# Designing a minibinder against a DUF2203 protein

An isoleucine juts from a helix at the centre of this binding site, offering a hydrophobic knob for a binder to close around. The target is a DUF2203 domain-containing protein from Verrucomicrobiota, and the binder is a helical miniprotein of 94 residues. Every structure and outcome here is a computed estimate, presumably reasonable but not measured.

Target sequence: MMPNRFSKHYTLAEARAMMPQVREWLERMNQMRHEYAEVSRRVDNMMDAQSDVGGSSVNHSIKLLSDIQGVLGEFKKHEIQVKDADRGLVDFPSRRGSREVFLCWEQSEDDIAHWHELDAGYDCREPL

Starting binder: GSTPEELLEKVEEVNEEVISLSPEDYEERYKKFSAPARKYEFLIKIIEEEARRTRSPKKKKEFLWLKAYAKENLRPVKKYLKVLKKMVEREAAQ

Computed backbone of the complex, before any changes:
């Protein structure tokens, strides 16, 4: 018997109960990722323009990275796999019989409706 | 040895130091941003050592993630230090 890769295994009901929180985390993280991209361009332009954008832009970039990692820390704490942040693709460790599988959800979907094997991906998803 | 959680806490302490900086002139900014840069570099070396020492594949993954996180926080600080060095040199030439 292979050892489990995850310590938390979600039932469908448990994963669905997490969805409001997962949606909020993804929204917050994506807003911060967008803002980070803007601030990062400003920091990068300091070198090209030889101008001082001020320490506030550097401070802001560090705070955004720290806050983004805090949200990713929540996903890690709950063992929820963020497979693609831009698409909002997440996998919940679950079981199908004695096997570990993923319950798979993408942000465009109303609810969790698919699963796949741990070593498979989105394209191999099967309906619940 | 140190745990990934303990080293993450130390990295977050350096992040807070940078976030709280509010220097006024270029030379003072250079001095104040140089300190956290050295702290990040020191922590990255410690994280690398812990990653090599651990026999736990789970902890090794966590240390490698933490190294990448610390490097990403160091990057904007190093870019700013290069700008500040040029500004200090420009003022000294006048």
């Amino acid at each position: 018997m292979m050892p489990n890769r995850f310590s938390k295994h979600y039932t469908l009901a448990e994963a669905r109960a997490m969805m409001p929180q997962v949606r909020e985390w993804l929204e917050r993280m994506n807003q911060m990722r967008h803002e980070y991209a803007e601030v990062s361009r400003r920091v990068d332009n300091m070198m090209d323009a030889q101008s001082d954008v001020g320490g506030s832009s550097v401070n802001h970039s560090i705070k955004l990275l720290s806050d983004i990692q805090g949200v990713l820390g929540e996903f890690k704490k709950h063992e929820i796999q963020v497979k693609d942040a831009d698409r909002g693709l997440v996998d919940f460790p679950s079981r199908r019989g004695s096997r570990e599988v993923f319950l798979c959800w993408e942000q465009s979907e109303d609810d969790i409706a698919h699963w796949h094997e741990l070593d498979a991906g989105y394209d191999c998803r099967e309906p619940l | 040895g140190s745990t990934p959680e303990e080293l993450l806490e130390k990295v977050e302490e350096v992040n807070e130091e940078v976030i709280s900086l509010s220097p006024e002139d270029y030379e003072e900014r250079y001095k104040k941003f140089s300190a956290p840069a050295r702290k990040y570099e020191f922590l990255i070396k410690i994280i690398e050592e812990e990653a090599r020492r651990t026999r736990s594949p789970k902890k090794k993954k966590e240390f490698l993630w933490l190294k990448a996180y610390a490097k990403e926080n160091l990057r904007p600080v190093k870019k700013y230090l290069k700008v500040l060095k040029k500004m200090v040199e420009r003022e000294a030439a006048q």

At the start, binder residues N15, V18, I19 and N73 surround that isoleucine, target I62. The binder's second helix meets target D52 and V58, while its third runs from target K76 to the loop around S51. All substitutions are in the binder, and each round is built on and compared with the best design so far.

1. Is predicted binding preserved in the W65V/N73H/V83L variant? No, it is reduced. In the starting design, these third-helix residues rest against target Q69, I62 and M47, respectively. The variant cannot be placed on the target with confidence, so there are no new contacts to read and no way to single out a substitution. The starting design stays.

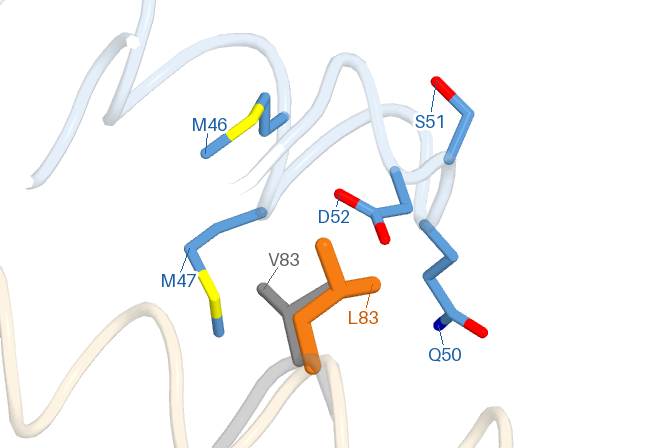
V83L near target M47, Q50 and S51, with the old side chain gray, the new one orange and target residues blue. Only one of the repeated predictions is pictured each time, with dashes for its possible hydrogen bonds; the description keeps to bonds found in a majority of the models.

2. How does Y69I/V83Y change predicted affinity? It probably raises it, and both substitutions are carried forward. Binder Y83 keeps the valine's contact with target M47, adds packing against V53 and hydrogen-bonds to the backbone of S51 and V53. Binder I69 still meets target Q69 but gives up L65. Elsewhere, binder Y26 and R29 gain hydrogen bonds to the target loop, while binder E12 and E72 lose theirs to target S66 and Y36. A firmer hold on the loop is a plausible explanation, though neither substitution is tested alone.

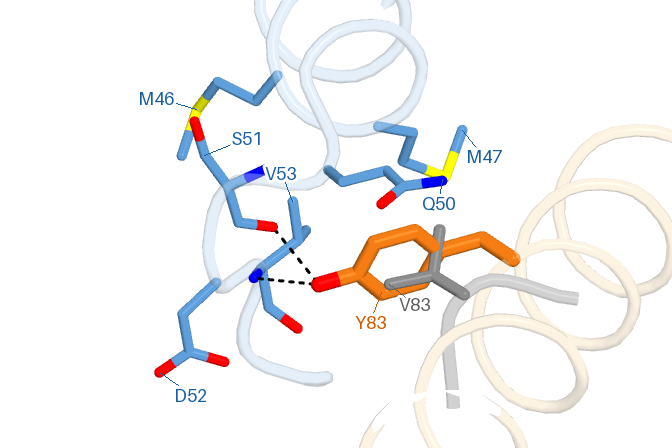
V83Y beside target M47, S51, D52 and V53.

3. Does modelled binding rise after S20L? No, it falls, and the serine stays. At this first-helix position, serine and leucine alike only graze target N59. Farther away, binder N73 loses its packing against target L65, but the local contacts do not explain the decline.

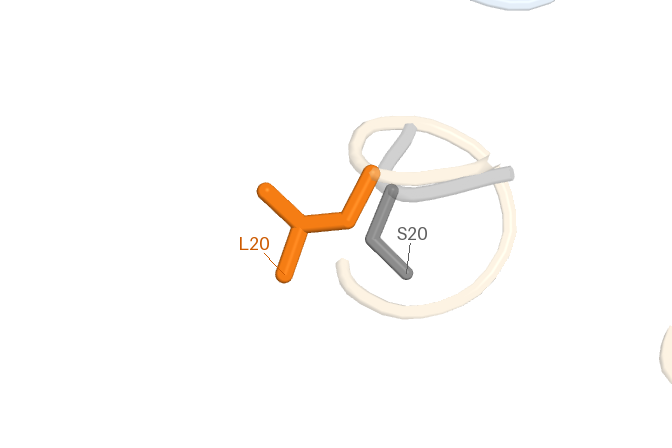
S20L on the binder, with no target residue near enough to be drawn.

4. Is any binding penalty expected from N15E? None, and no bonus either. On the first helix, glutamate lies against target I62 as asparagine does and adds a hydrogen bond to target S66. Meanwhile binder E72 and N73 lose their packing against target L65, which may cancel the gain. The binder keeps N15.

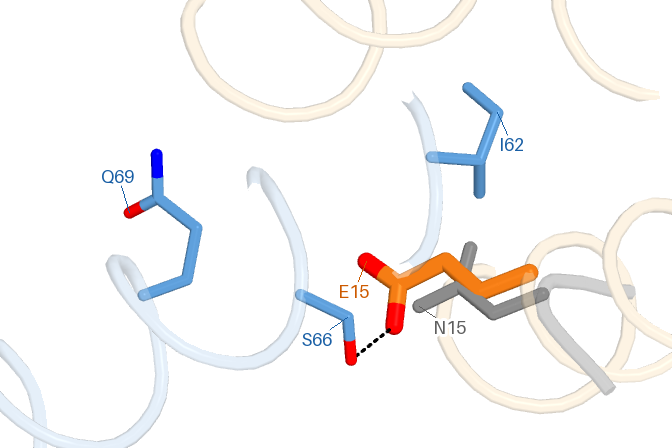
N15E facing target I62, S66 and Q69.

5. Is I19L/Y83A/R90K predicted to bind better than the best design so far? No, it fares far worse and is dropped. Beforehand, binder I19 covers target I62 and K63, binder Y83 holds the target loop, and binder R90 hydrogen-bonds to target Q50. Afterward, no reliable arrangement of the complex emerges. Alanine lacks both the ring and the hydroxyl of tyrosine, making it a natural suspect, but the other substitutions may contribute.

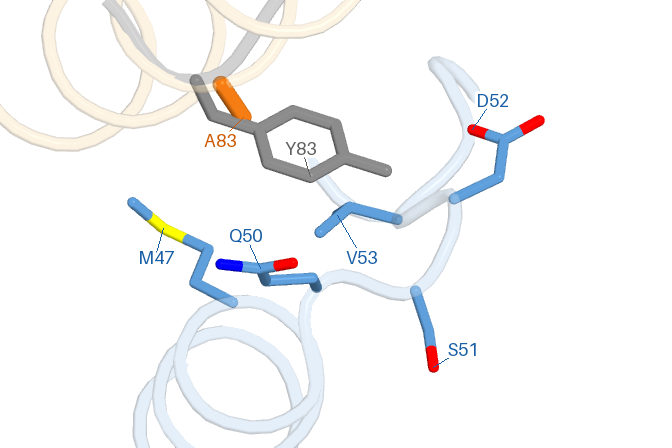
Y83A near target M47, S51 and V53.

6. Does computed binding hold up in the N73Q/Y83I/R90K variant? No, it is greatly reduced, and the variant is set aside. The original third-helix residues meet target L65 and Q69, the patch around M47 and V53, and Q50, respectively. Where the variant sits is uncertain. Isoleucine is hydrophobic but cannot supply tyrosine's side-chain hydrogen bonds, which may matter. However, this round shares R90K with the previous one, so neither isolates binder position 83.

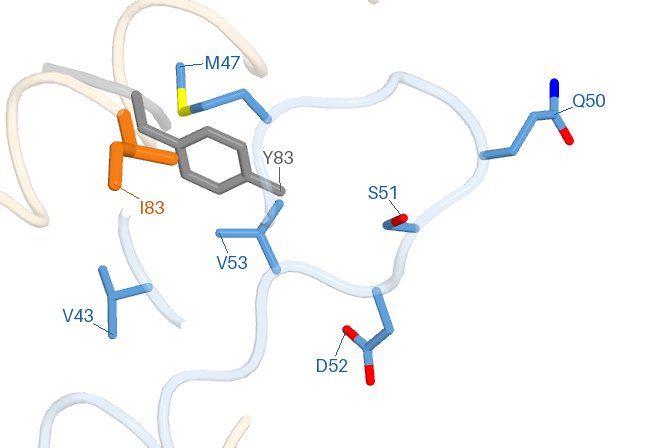
Y83I alongside target V43, M47, S51 and V53.

7. What does V18S/W65Y/Y80M do to predicted affinity? It probably lowers it sharply, and nothing is kept. In the best design so far, binder V18 touches target I62 and binder W65 touches target K76. Binder Y80 nestles against target V53, G55 and V58, hydrogen-bonding to the backbone of the first two. The variant finds no convincing position. Methionine cannot reproduce the hydroxyl's bonds and serine offers less hydrophobic surface than valine, so several losses may add up.

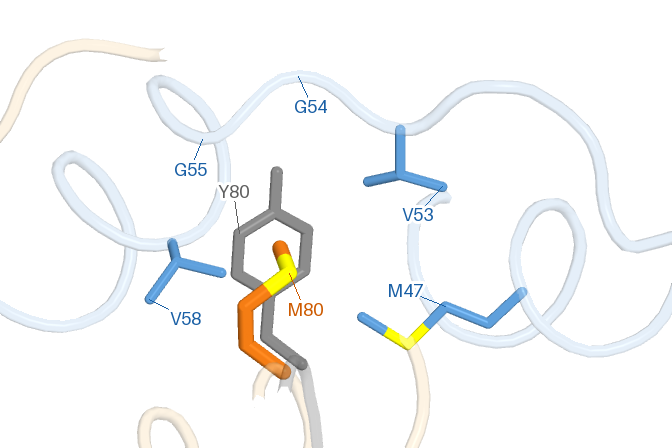
Y80M among target V53, G54, G55 and V58.

8. Is binding expected to rise after V77F/M87Y? No, it falls steeply, and both are discarded. On the third helix, binder V77 sits against target I62 and binder M87 against target Q50. With aromatic rings at both positions, the modelled complex is too uncertain to interpret. Crowding is a possible cause, but no contacts confirm it.

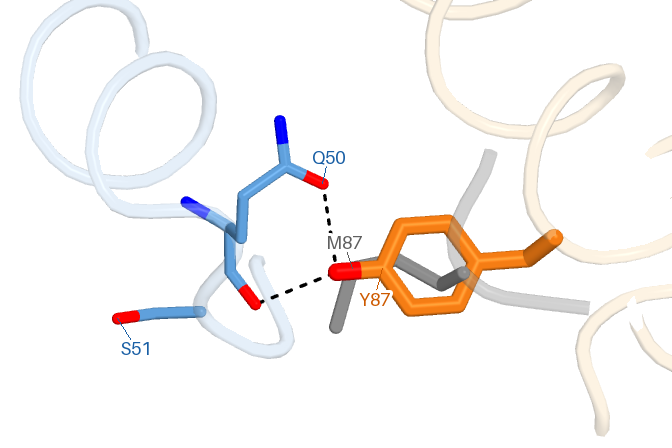
M87Y next to target Q50 and S51.

9. Does I19T/R29I/E72S carry a predicted binding penalty? Yes, and it is not adopted. Binder T19 still lies against target I62 and K63, but the backbone hydrogen bond to target N59 disappears. Replacing binder R29 removes a salt bridge to target D52 and a hydrogen bond to the backbone of target V53. Binder S72 only brushes target L65, where glutamate packs. Any of these losses could account for the result.

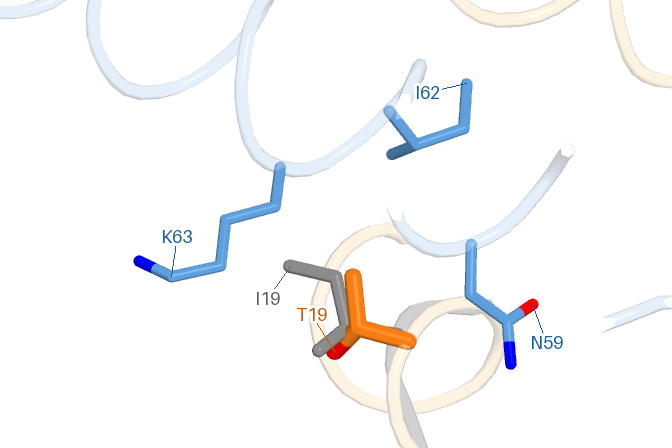
I19T opposite target N59, I62 and K63.

10. Would you expect the F33Y variant to outdo the best design so far? It does: predicted binding is far better, and F33Y is carried forward. Both rings, on the second helix, lie against target G55 and V58. Tyrosine adds hydrogen bonds to target N59 and the backbone of G55, and binder V18 gains a backbone hydrogen bond to N59 too. The side chains differ by just a hydroxyl, so the benefit probably comes from reaching polar partners with a ring that already fits.

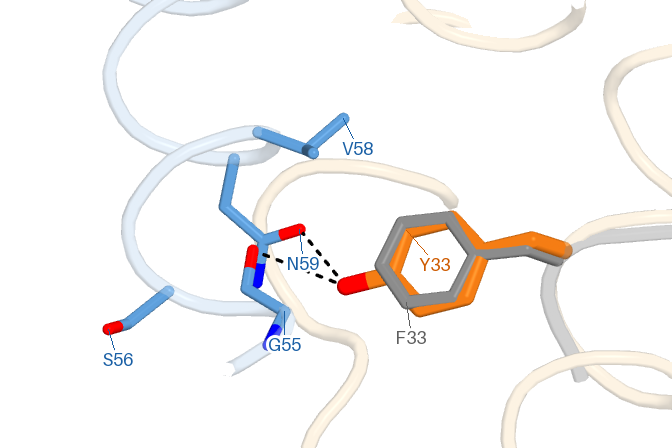
F33Y beside target G55, S56, V58 and N59.

11. Is modelled binding preserved with N73L? No, it is reduced, and the asparagine stays. Binder N73 touches target L65 and hydrogen-bonds to target Q69. Leucine reaches both I62 and L65 on the target but loses that bond, and neighbouring binder E72 loses its own bond to Q69. The extra hydrophobic contact apparently does not make up for removing a small polar side chain.

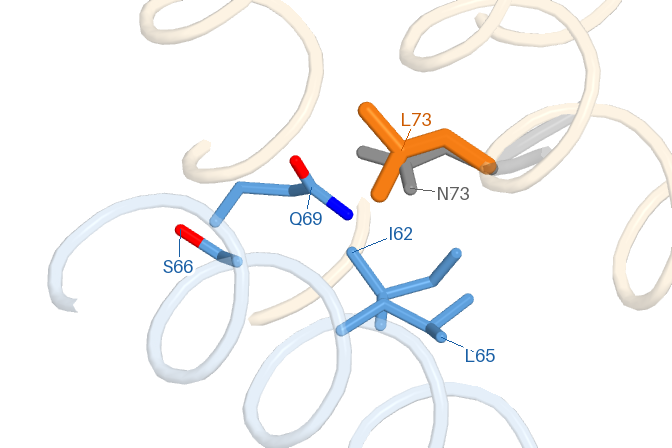
N73L facing target I62, L65, S66 and Q69.

12. How does N73H/K79R/Y80Q shift computed affinity? It probably lowers it a great deal, so the best design so far stands. In that design, binder N73 bonds to target Q69, binder K79 forms a salt bridge with target D44 and leans on M47, and binder Y80 grips the target backbone at V53 and G55. The variant has no trustworthy placement. As in round 7, a large loss accompanies the removal of Y80, although again it is not the only change.

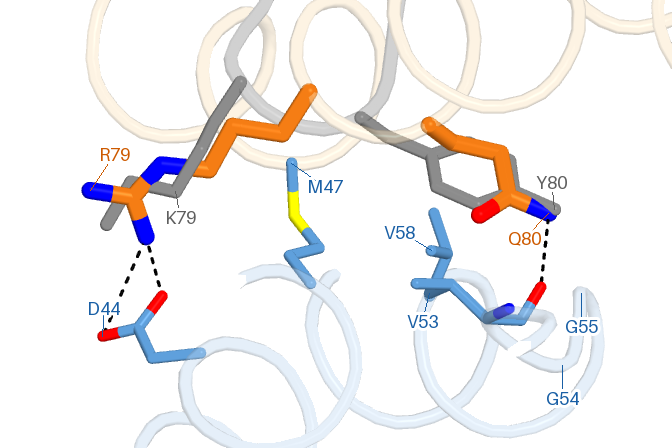
Y80Q and K79R near target D44, M47, V53 and G55.

13. Does predicted binding go up after W65S/N73Q/V77Y? No, it drops a long way, and none is retained. Binder S65 loses the tryptophan's contact with target K76, and binder Q73 keeps target L65 but lacks the bond to Q69. Binder Y77 still meets target I62. Elsewhere, binder N15 comes away from I62, and binder Y33 loses its packing against target G55 and V58. A ring at position 77 may push its neighbours off the target, which would also fit round 8.

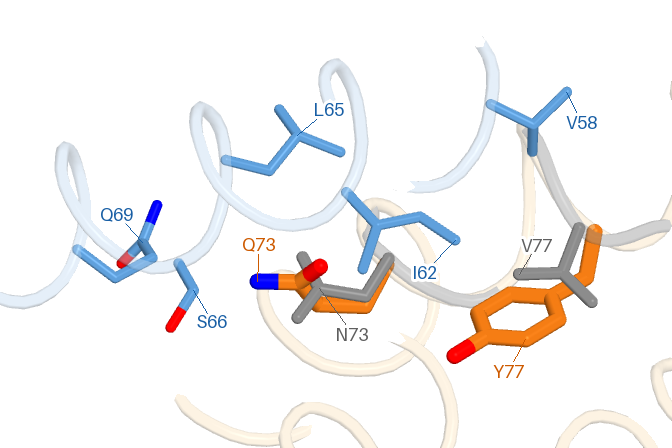
N73Q and V77Y around target V58, I62, L65 and Q69.

14. Is there a modelled cost to binding from W65E/I69Y/P76V? None; it brings a bonus, and all three are carried forward. Binder V76 settles against target Y36 and I62, which proline only skims, and binder Y69 regains target L65. Binder E65 makes no lasting contact, giving up target K76. Hydrogen bonds return from binder E12 to target S66 and from binder E72 to target Y36, while binder E72 and N73 lose theirs to target Q69. Removing proline may also steady the third helix, but the credit cannot be divided.

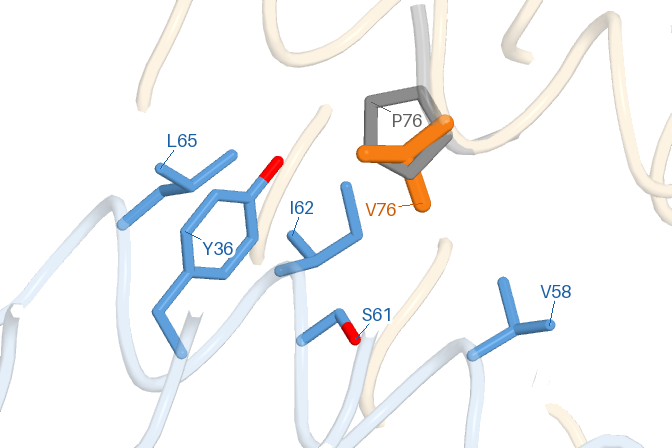
P76V among target Y36, V58, S61, I62 and L65.

15. Is the L8T variant a better binder in the predictions? No, it is about equal, and the leucine stays. Binder L8, on the first helix, hardly reaches target Q69, and threonine has no consistent contact. This position probably lies too near the edge of the interface for the swap to matter.

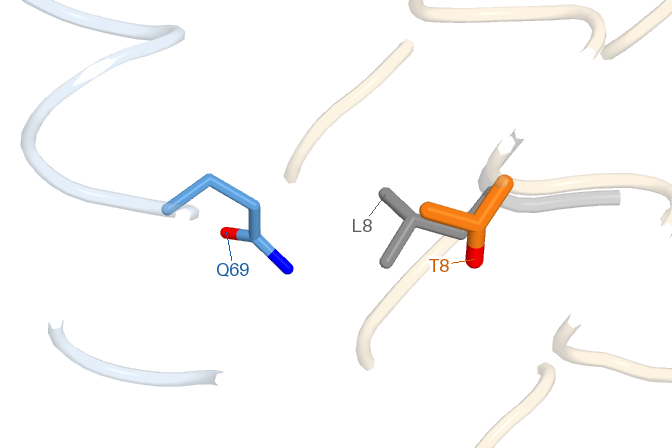
L8T in the vicinity of target Q69.

16. Is predicted binding maintained with Y33N/V76I? No, it is much reduced, and both are discarded. Binder N33 no longer engages the target, losing the tyrosine's hydrogen bonds to G55 and N59, and binder V18 loses its hold on target N59 and I62. Binder I76 keeps the valine's contacts and adds target S61. The losses point toward position 33, consistent with round 10, though the larger isoleucine could also play a part.

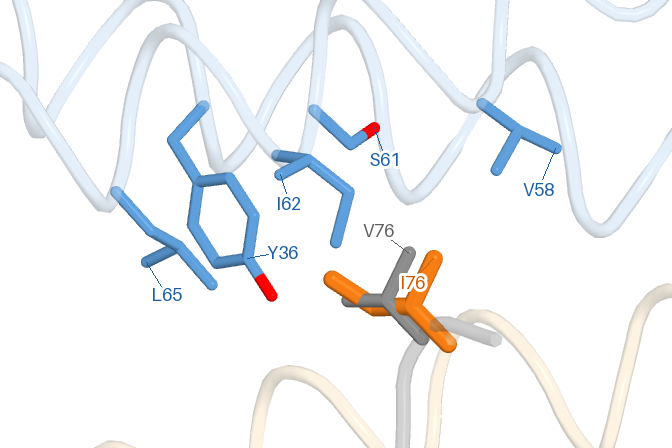
V76I beside target Y36, S61, I62 and L65.

The best design overall comes from round 14. It differs from the start by F33Y/W65E/P76V/V83Y, with position 69 back at tyrosine. It is predicted to bind far better than the start, and its interface is modelled with confidence.

Final binder: GSTPEELLEKVEEVNEEVISLSPEDYEERYKKYSAPARKYEFLIKIIEEEARRTRSPKKKKEFLELKAYAKENLRVVKKYLKYLKKMVEREAAQ

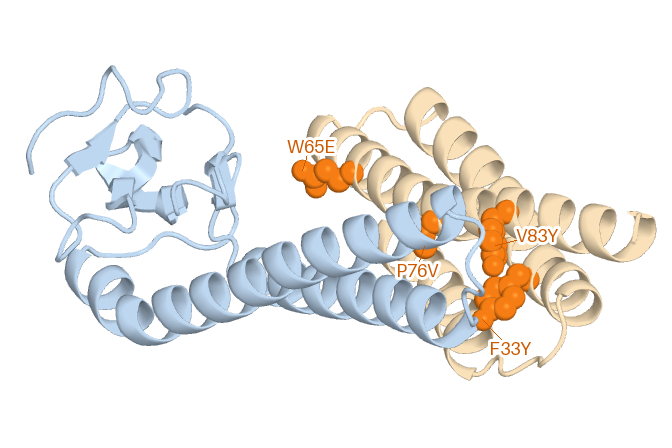
The whole final complex, with the target pale blue, the binder pale orange and side chains that differ from the start as orange spheres.

The predictions favor tyrosines at binder positions 33, 80 and 83, where they combine packing with hydrogen bonds to the target backbone from S51 to G55. The evidence is cleanest at position 33, since the others change only alongside further substitutions. Around target I62, the favored binder side chains are aliphatic at V18, I19, V76 and V77, with asparagine preferred to leucine at position 73. Binder Y69 covers target L65 and Q69, and binder R29, E62 and K79 supply opposite charges for target D52, K76 and D44, respectively.

The predictions tolerate threonine at binder position 8 and glutamate at 15, and do not require tryptophan at 65. They argue against leucine at 20 and, less directly, against proline at 76, aromatic bulk at 77 and any substitution that gives up the tyrosines' hydrogen bonds to the target backbone.